The starting design was a 63-residue minibinder directed at a DUF1579 domain-containing protein from Bacteroidota. All structures and binding outcomes described here were predicted computationally, not measured.

Target sequence: MKKSKLLKVLGLTIVLSLSQGIAAQDAGIKDLDFLIGTWETREDNVEEGWWETSTREINYALKENYIEIRANSIDSNGREREYFWYINYNKKTKRFEMVSMFSNWYQSQFDILEWNRKERKLTIRNEPDSEKEFRIRFGEMVFNESFDEYTWKGENKYGDPNKPSIWRYVETGVRIK

Starting design: MNLSEKEIKEVVKKLRKYFKKKKISKAQIAGAAQMFLEHFGPLDDDNKVLSGEDVETIIKLLK

A model of the two together, with the target as the first chain:
Amino acid sequence: MKKSKLLKVLGLTIVLSLSQGIAAQDAGIKDLDFLIGTWETREDNVEEGWWETSTREINYALKENYIEIRANSIDSNGREREYFWYINYNKKTKRFEMVSMFSNWYQSQFDILEWNRKERKLTIRNEPDSEKEFRIRFGEMVFNESFDEYTWKGENKYGDPNKPSIWRYVETGVRIK
Amino acid sequence: MNLSEKEIKEVVKKLRKYFKKKKISKAQIAGAAQMFLEHFGPLDDDNKVLSGEDVETIIKLLK
Repeated sequence: MKKSKLLKVLGLTIVLSLSQGIAAQDAGIKDLDFLIGTWETREDNVEEGWWETSTREINYALKENYIEIRANSIDSNGREREYFWYINYNKKTKRFEMVSMFSNWYQSQFDILEWNRKERKLTIRNEPDSEKEFRIRFGEMVFNESFDEYTWKGENKYGDPNKPSIWRYVETGVRIK
Repeated sequence: MNLSEKEIKEVVKKLRKYFKKKKISKAQIAGAAQMFLEHFGPLDDDNKVLSGEDVETIIKLLK
């Protein structure tokens, strides 16, 4: 029956469109609203006997199209550093993007973020580079139920991709505002 | 060269502790040197990029 076939096709199209539309409508920079505030953090690389503490101010920026993170830190050697991160939701690619800037690093870094609401987990990774990009970042931030504490575990890989040097770290963050 | 003599010596100290006395490639040395420079560099404000000359000097001193 031609009308029955048309109704089945229309029904499938609506369900698919609604599923994609619901996901697209729910995805946006406001999904990360729990980041907003002031955080105190401590990052450790236990294997290398290194740590860093920071205060991070996290606010909306650029007419609330971005989240801006400003950090002032001091490490276990007494070195003071400044970090900026900007996060946006790219509506064209449907991905969270982050640009990182460091007072002690010669270039900015571009990462992709994925938010898993069920696990309260924000995954951070740089885009793969087929030209053997030397430094590769991967990290996961896991938040508690009240979104006032997190643990971030990550690693940066350097050098020979078959035998990389790996900087492994664990960071804890506690909201103070 | 982009690193000072002092900076080279500090990187070499870190590398000696990091690498056990084993066969180590030039790429591994360069990667570990960059890793330590980023986290333990002697000067926080300097934009430090390892040159080929810096790497060769580090290799020579690691013996």

The binder engaged mainly through its second helix, where M35, E38, H39 and F40 lay against a target surface rich in aromatics, including W50, W105, Y158 and W167. Y18 of the first helix touched target S165, while the loop after the second helix reached target R79 and Y106. This design served as the current lead until a variant outranked it.

## Variant 1: positions 40 and 47

With F40→Y/N47→R, the binder was predicted to bind much more weakly. F40 had rested against target E48, W50 and W167, and N47 against target Y106. The substitutions added a hydroxyl beside the tryptophans and a charge to the loop, but the variant could not be placed reliably enough to judge either.

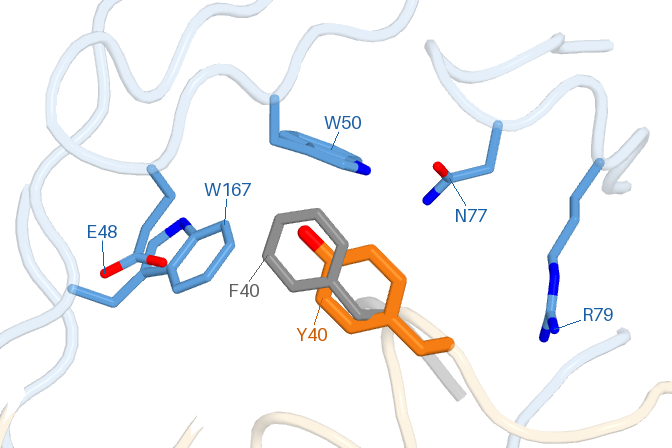
F40→Y near target E48, W50 and W167, with the old side chain gray, the new one orange and target residues blue. These views use one predicted model apiece and draw its polar contacts as dashes; some don't hold up in repeat predictions, and the text doesn't count them.

## Variant 2: positions 38 and 39

E38→W/H39→W came out behind in the prediction. The original side chains had hydrogen-bonded to target Y158 and W167, respectively. Two adjacent indoles may have been too bulky here, although the new pose was uncertain.

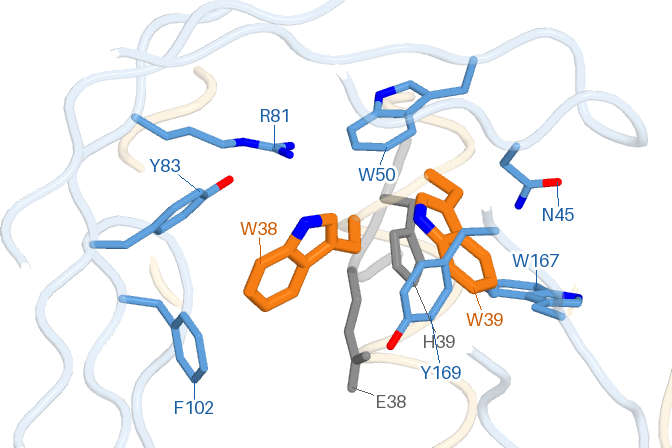
E38→W/H39→W among target W50, R81, F102 and W167.

## Variant 3: positions 18 and 34

The Y18→G/Q34→E variant was far inferior by the score, and its position on the target was unresolved. Glycine removed the ring that had touched target S165 and tends to destabilize helices, while glutamate put a charge where Q34 had met target F134. Either could have been costly.

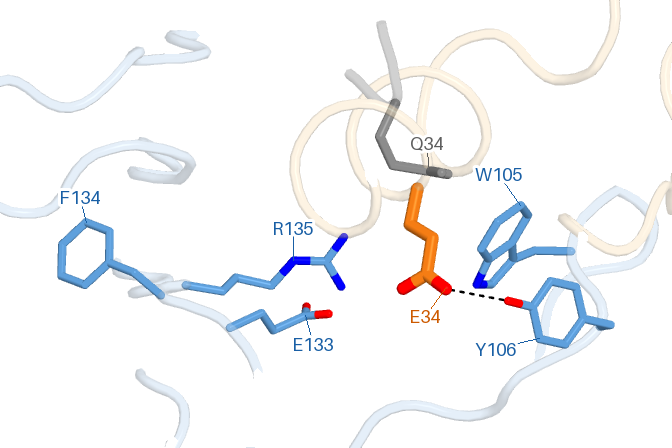
Q34→E near target W105, F134 and R135.

## Variant 4: positions 31, 40 and 44

G31→A/F40→N/D44→I was expected to be a much weaker binder. G31 had only grazed the target around Y158, and D44 had done the same at target R79. Loss of the well-packed F40 ring was therefore a plausible cause, though no dependable pose supported that inference.

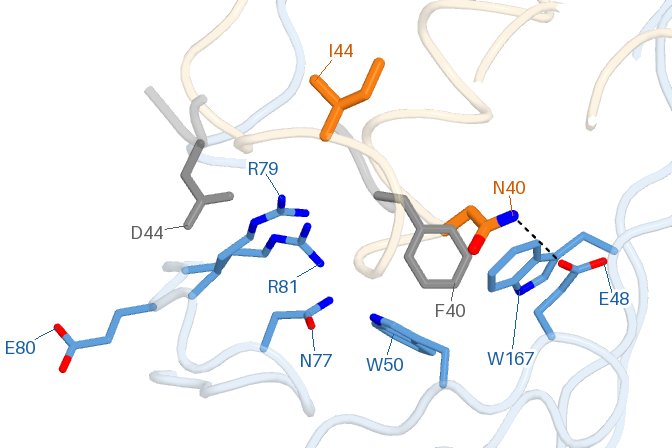
F40→N and D44→I near target W50, R79 and W167.

## Variant 5: positions 40 and 42

After F40→E/P42→E, the design fell far behind in the prediction. A carboxylate replaced the ring beside target E48, inviting repulsion, and the loop lost a rigid proline whose backbone had bonded to target R79. The new contacts could not be established.

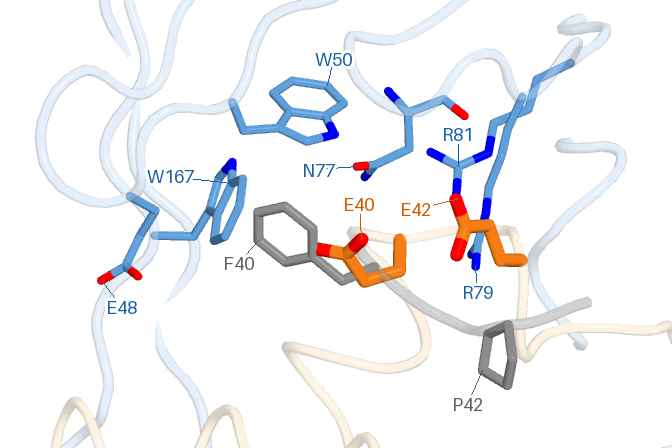
F40→E/P42→E near target E48, W50 and R79, with the variant laid onto the earlier design's pose.

## Variant 6: positions 18 and 40

Y18→W/F40→Y was inferior by the score, again without a trustworthy pose. Both positions stayed aromatic but grew, one beside target S165 and the other beside target W50 and W167. Aromatic character alone was apparently insufficient for at least one of them.

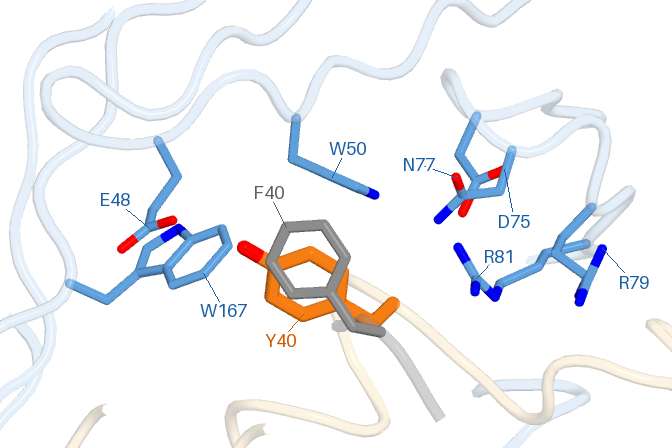
F40→Y beside target E48, W50 and W167.

## Variant 7: positions 18, 38 and 49

The combination Y18→F/E38→R/V49→R was predicted to bind far more weakly. It removed a hydroxyl from the first helix, reversed the charge beside target W105 and Y158, and replaced a small hydrophobic contact with target Y106 by a long cation. With the binding mode unresolved, the loss could not be assigned.

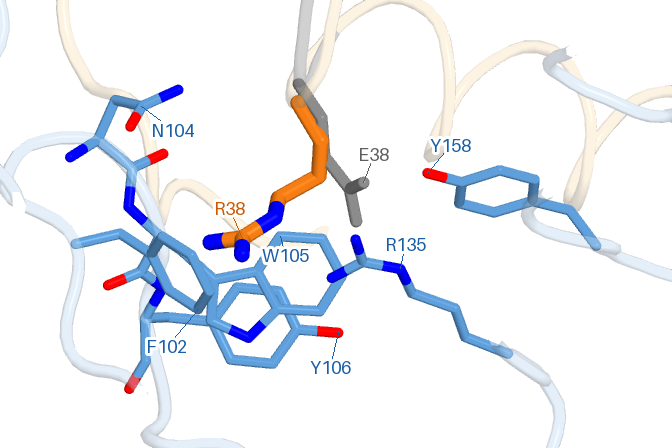
E38→R near target W105, R135 and Y158, with the variant laid onto the earlier design's pose.

## Variant 8: positions 18, 38 and 44

Y18→L/E38→L/D44→E was expected to be a weaker binder. Leucine could not reproduce the hydrogen bond from E38 to target Y158, position 18 lost its ring, and the acid near target R79 was lengthened. The model was too uncertain to show which mattered.

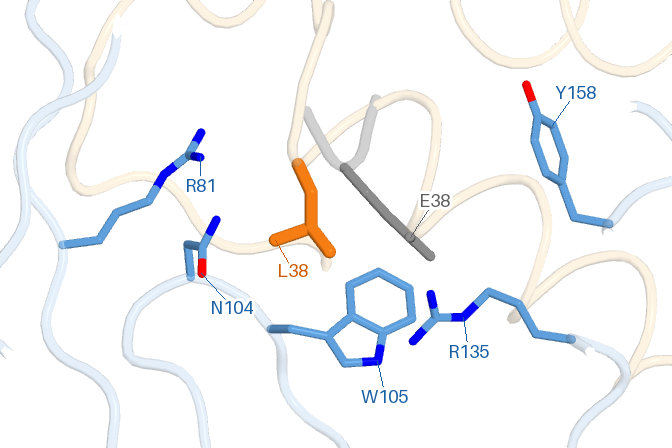
E38→L near target R81, W105 and Y158.

## Variant 9: positions 36 and 42

F36→L/P42→D came out far behind in the prediction. F36 had leaned on target E48, and the P42 backbone had bonded to target R79. Aspartate might have paired with that arginine, but no reliable arrangement emerged; a looser loop or the missing ring may have been responsible.

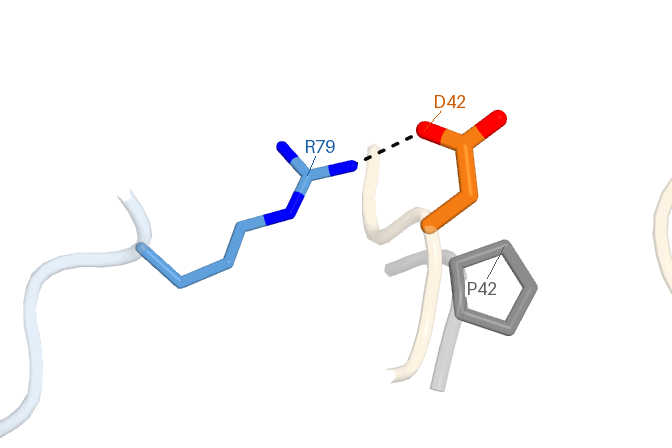
P42→D beside target R79.

## Variant 10: positions 18, 36 and 63

With Y18→H/F36→Y/K63→L, the binder was predicted to bind much more tightly, and all three substitutions were carried into the current lead. Y36 kept the ring contact with target E48 and added a hydrogen bond to it. H18 only brushed E48, and position 63 had no lasting target contact before or after.

The interface also shifted. Binder K22 formed a salt bridge with target E48, L37 settled against target W105, and E38 bonded to target Q109. Binder H39 lost its bonds to target W50 and W167, and N47 left target Y106. Better pairing with E48 plausibly helped, but no substitution was tested alone.

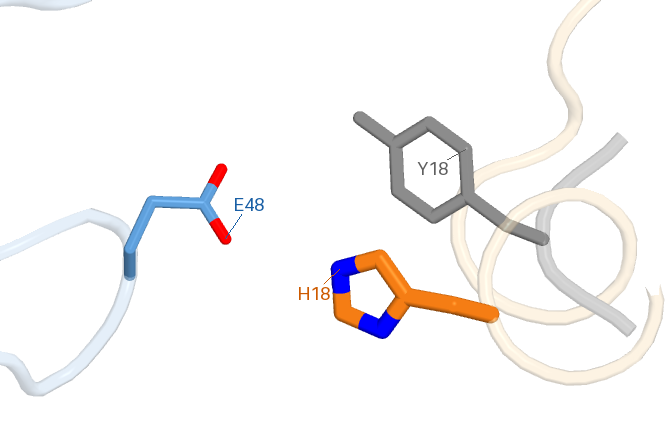
Y18→H near target E48, with the old binder laid onto the new pose.

## Variant 11: positions 18 and 38

H18→Y/E38→R was superior by the score and became the current lead. The restored Y18 lay against target E48 and hydrogen-bonded to it, while Y36 lost both of its contacts there. R38 gave up the glutamate's bonds to target Q109 and Y158 but stretched along target F102, W105 and F134, keeping the backbone bond to N104. The binder's A32 backbone also bonded to target S165, and H39 gained contact with target Y158.

Arginine can lie favorably against aromatic rings, which may have offset its proximity to the positively charged target R81 and R135. However, E38→R had also been part of the much poorer variant 7, so any benefit probably depended on its context.

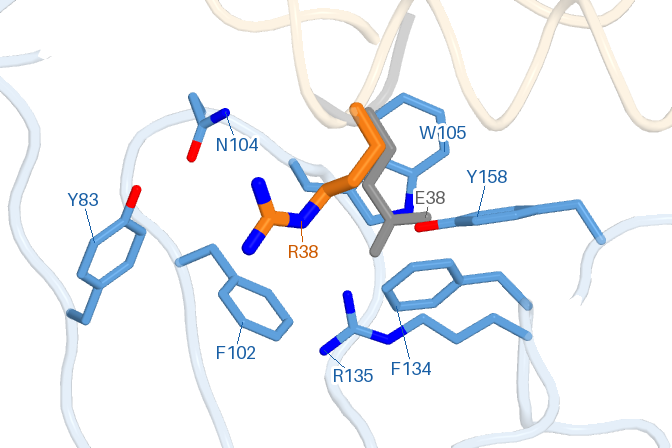
E38→R among target F102, W105, F134 and R135.

## Variant 12: positions 38 and 39

R38→S/H39→K was expected to be a far weaker binder. Serine no longer reached the target's aromatic cluster and made only glancing contact with target R81 and N104. K39 still touched target W167 but lost the histidine's bonds to target R81 and Y158. The center of the interface thus thinned at both positions, a likely reason for the decline.

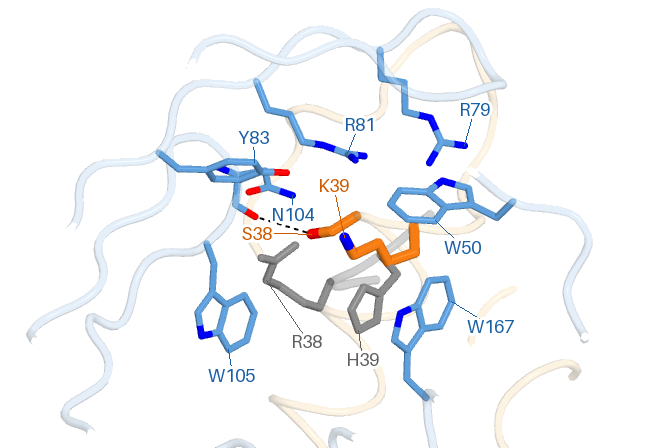
R38→S/H39→K near target R81, N104, W105 and W167.

## Variant 13: positions 22, 35 and 38

K22→P/M35→Q/R38→Q was far inferior by the score and could not be positioned with confidence. Proline removed the salt-bridge partner of target E48 and could disrupt the first helix. Glutamine made position 35 polar where methionine had nestled against target Y158, S165, I166 and W167, and it shortened the reach of position 38. Each was a possible liability.

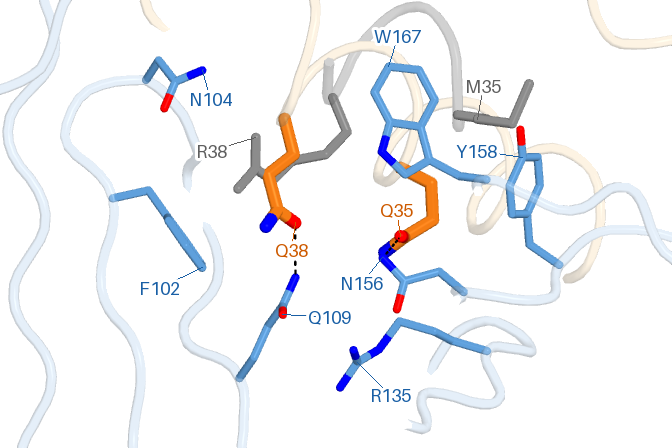
M35→Q/R38→Q near target F102, Y158 and W167.

## Variant 14: positions 18, 32 and 37

For Y18→F/A32→R/L37→F, much weaker binding was predicted. Lacking the hydroxyl, F18 had no persistent hold on the target. R32 gained a salt bridge with target E48 and kept its backbone bond to S165, while F37 touched target W105 as leucine had. Binder V55 lost contact with target Y106. The new ion pair apparently could not compensate for the contacts lost or for any crowding by the larger side chains.

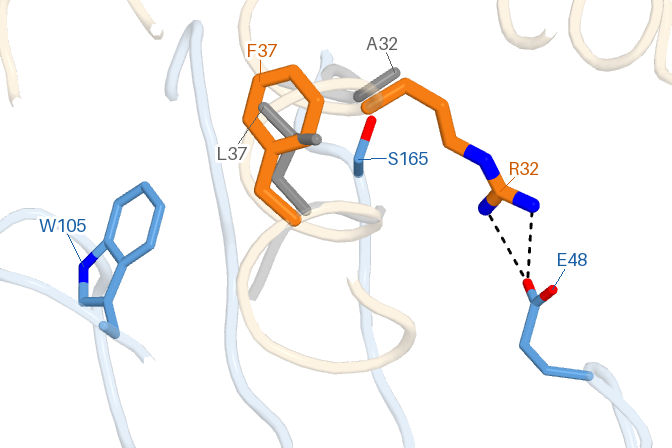
A32→R/L37→F near target E48, W105 and S165.

## Variant 15: positions 28, 38 and 40

The Q28→E/R38→M/F40→N variant came out far behind in the prediction. E28 still touched target K163 but formed no salt bridge. M38 avoided the charge repulsion and lay against target F102, W105, R135 and Y158. N40 kept the backbone bond to target R79 but lost all packing with target E48, W50 and W167. This was the most conspicuous loss, consistent with the other F40 variants.

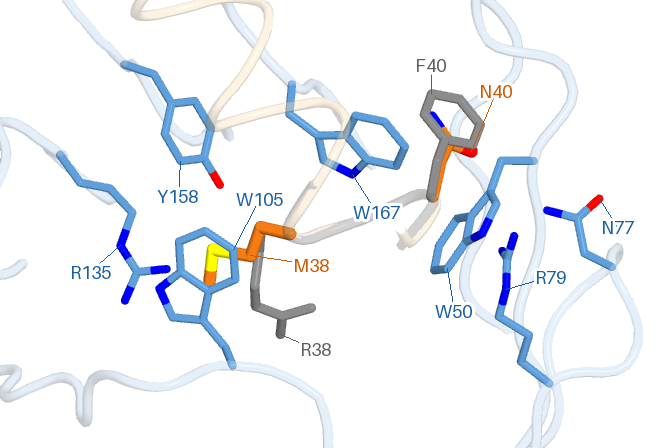
R38→M/F40→N near target W50, R79, W105 and W167.

## Variant 16: positions 28, 38 and 39

Q28→S/R38→F/H39→F was predicted to bind more weakly. S28 exchanged contact with target K163 for a hydrogen bond to the target D160 backbone. F38 met target F102 and W105 but not F134, while F39 lay against target W50 and W167 and could not hydrogen-bond to Y158. Binder M35 also lost contact with target I166. The added rings seemingly did not make up for these losses.

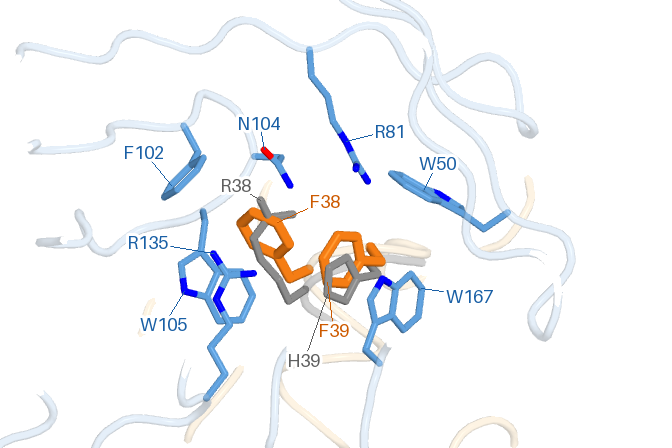
R38→F/H39→F among target W50, F102, W105 and W167.

## The resulting design

The best design overall was variant 11, which differed from the start by F36→Y/E38→R/K63→L. It had a confidently modelled interface and was predicted to bind much more tightly than the starting design.

Final design: MNLSEKEIKEVVKKLRKYFKKKKISKAQIAGAAQMYLRHFGPLDDDNKVLSGEDVETIIKLLL

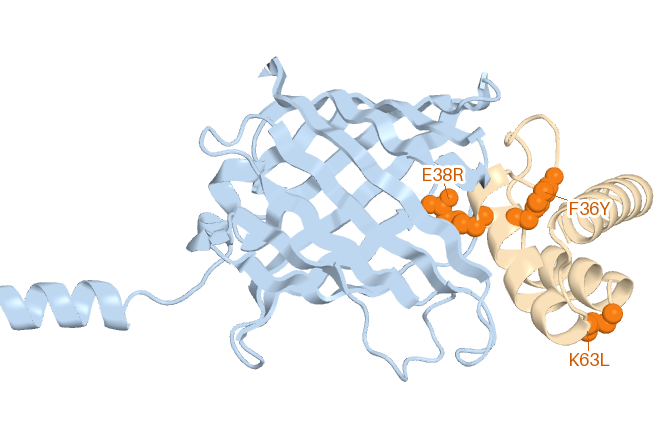
The final complex, with the target pale blue, the binder pale orange and the side chains that differ from the start as orange spheres.

Because every variant combined substitutions, the preferences at single positions remained inferences. The predictions favored a second helix fitted to the target's aromatic surface: hydrophobic M35 against target Y158, I166 and W167, L37 against target W105, and F40 against target W50 and W167. Position 38 appeared to suit a long side chain reaching target F102, W105 and F134, and position 39 a ring able to hydrogen-bond to target Y158.

Around this core, the predictions favored a hydrogen-bond donor and a cation for target E48, supplied by binder Y18 and K22. Binder D46 paired with target R81, and L50 and V55 offered hydrophobic contact to the target's W105–Y106 loop. The changes to avoid, by these predictions, were replacing F40, H39 or P42, placing a short or polar residue at position 35 or a very short one at 38, and adding aromatic bulk or an ion pair at the expense of existing contacts.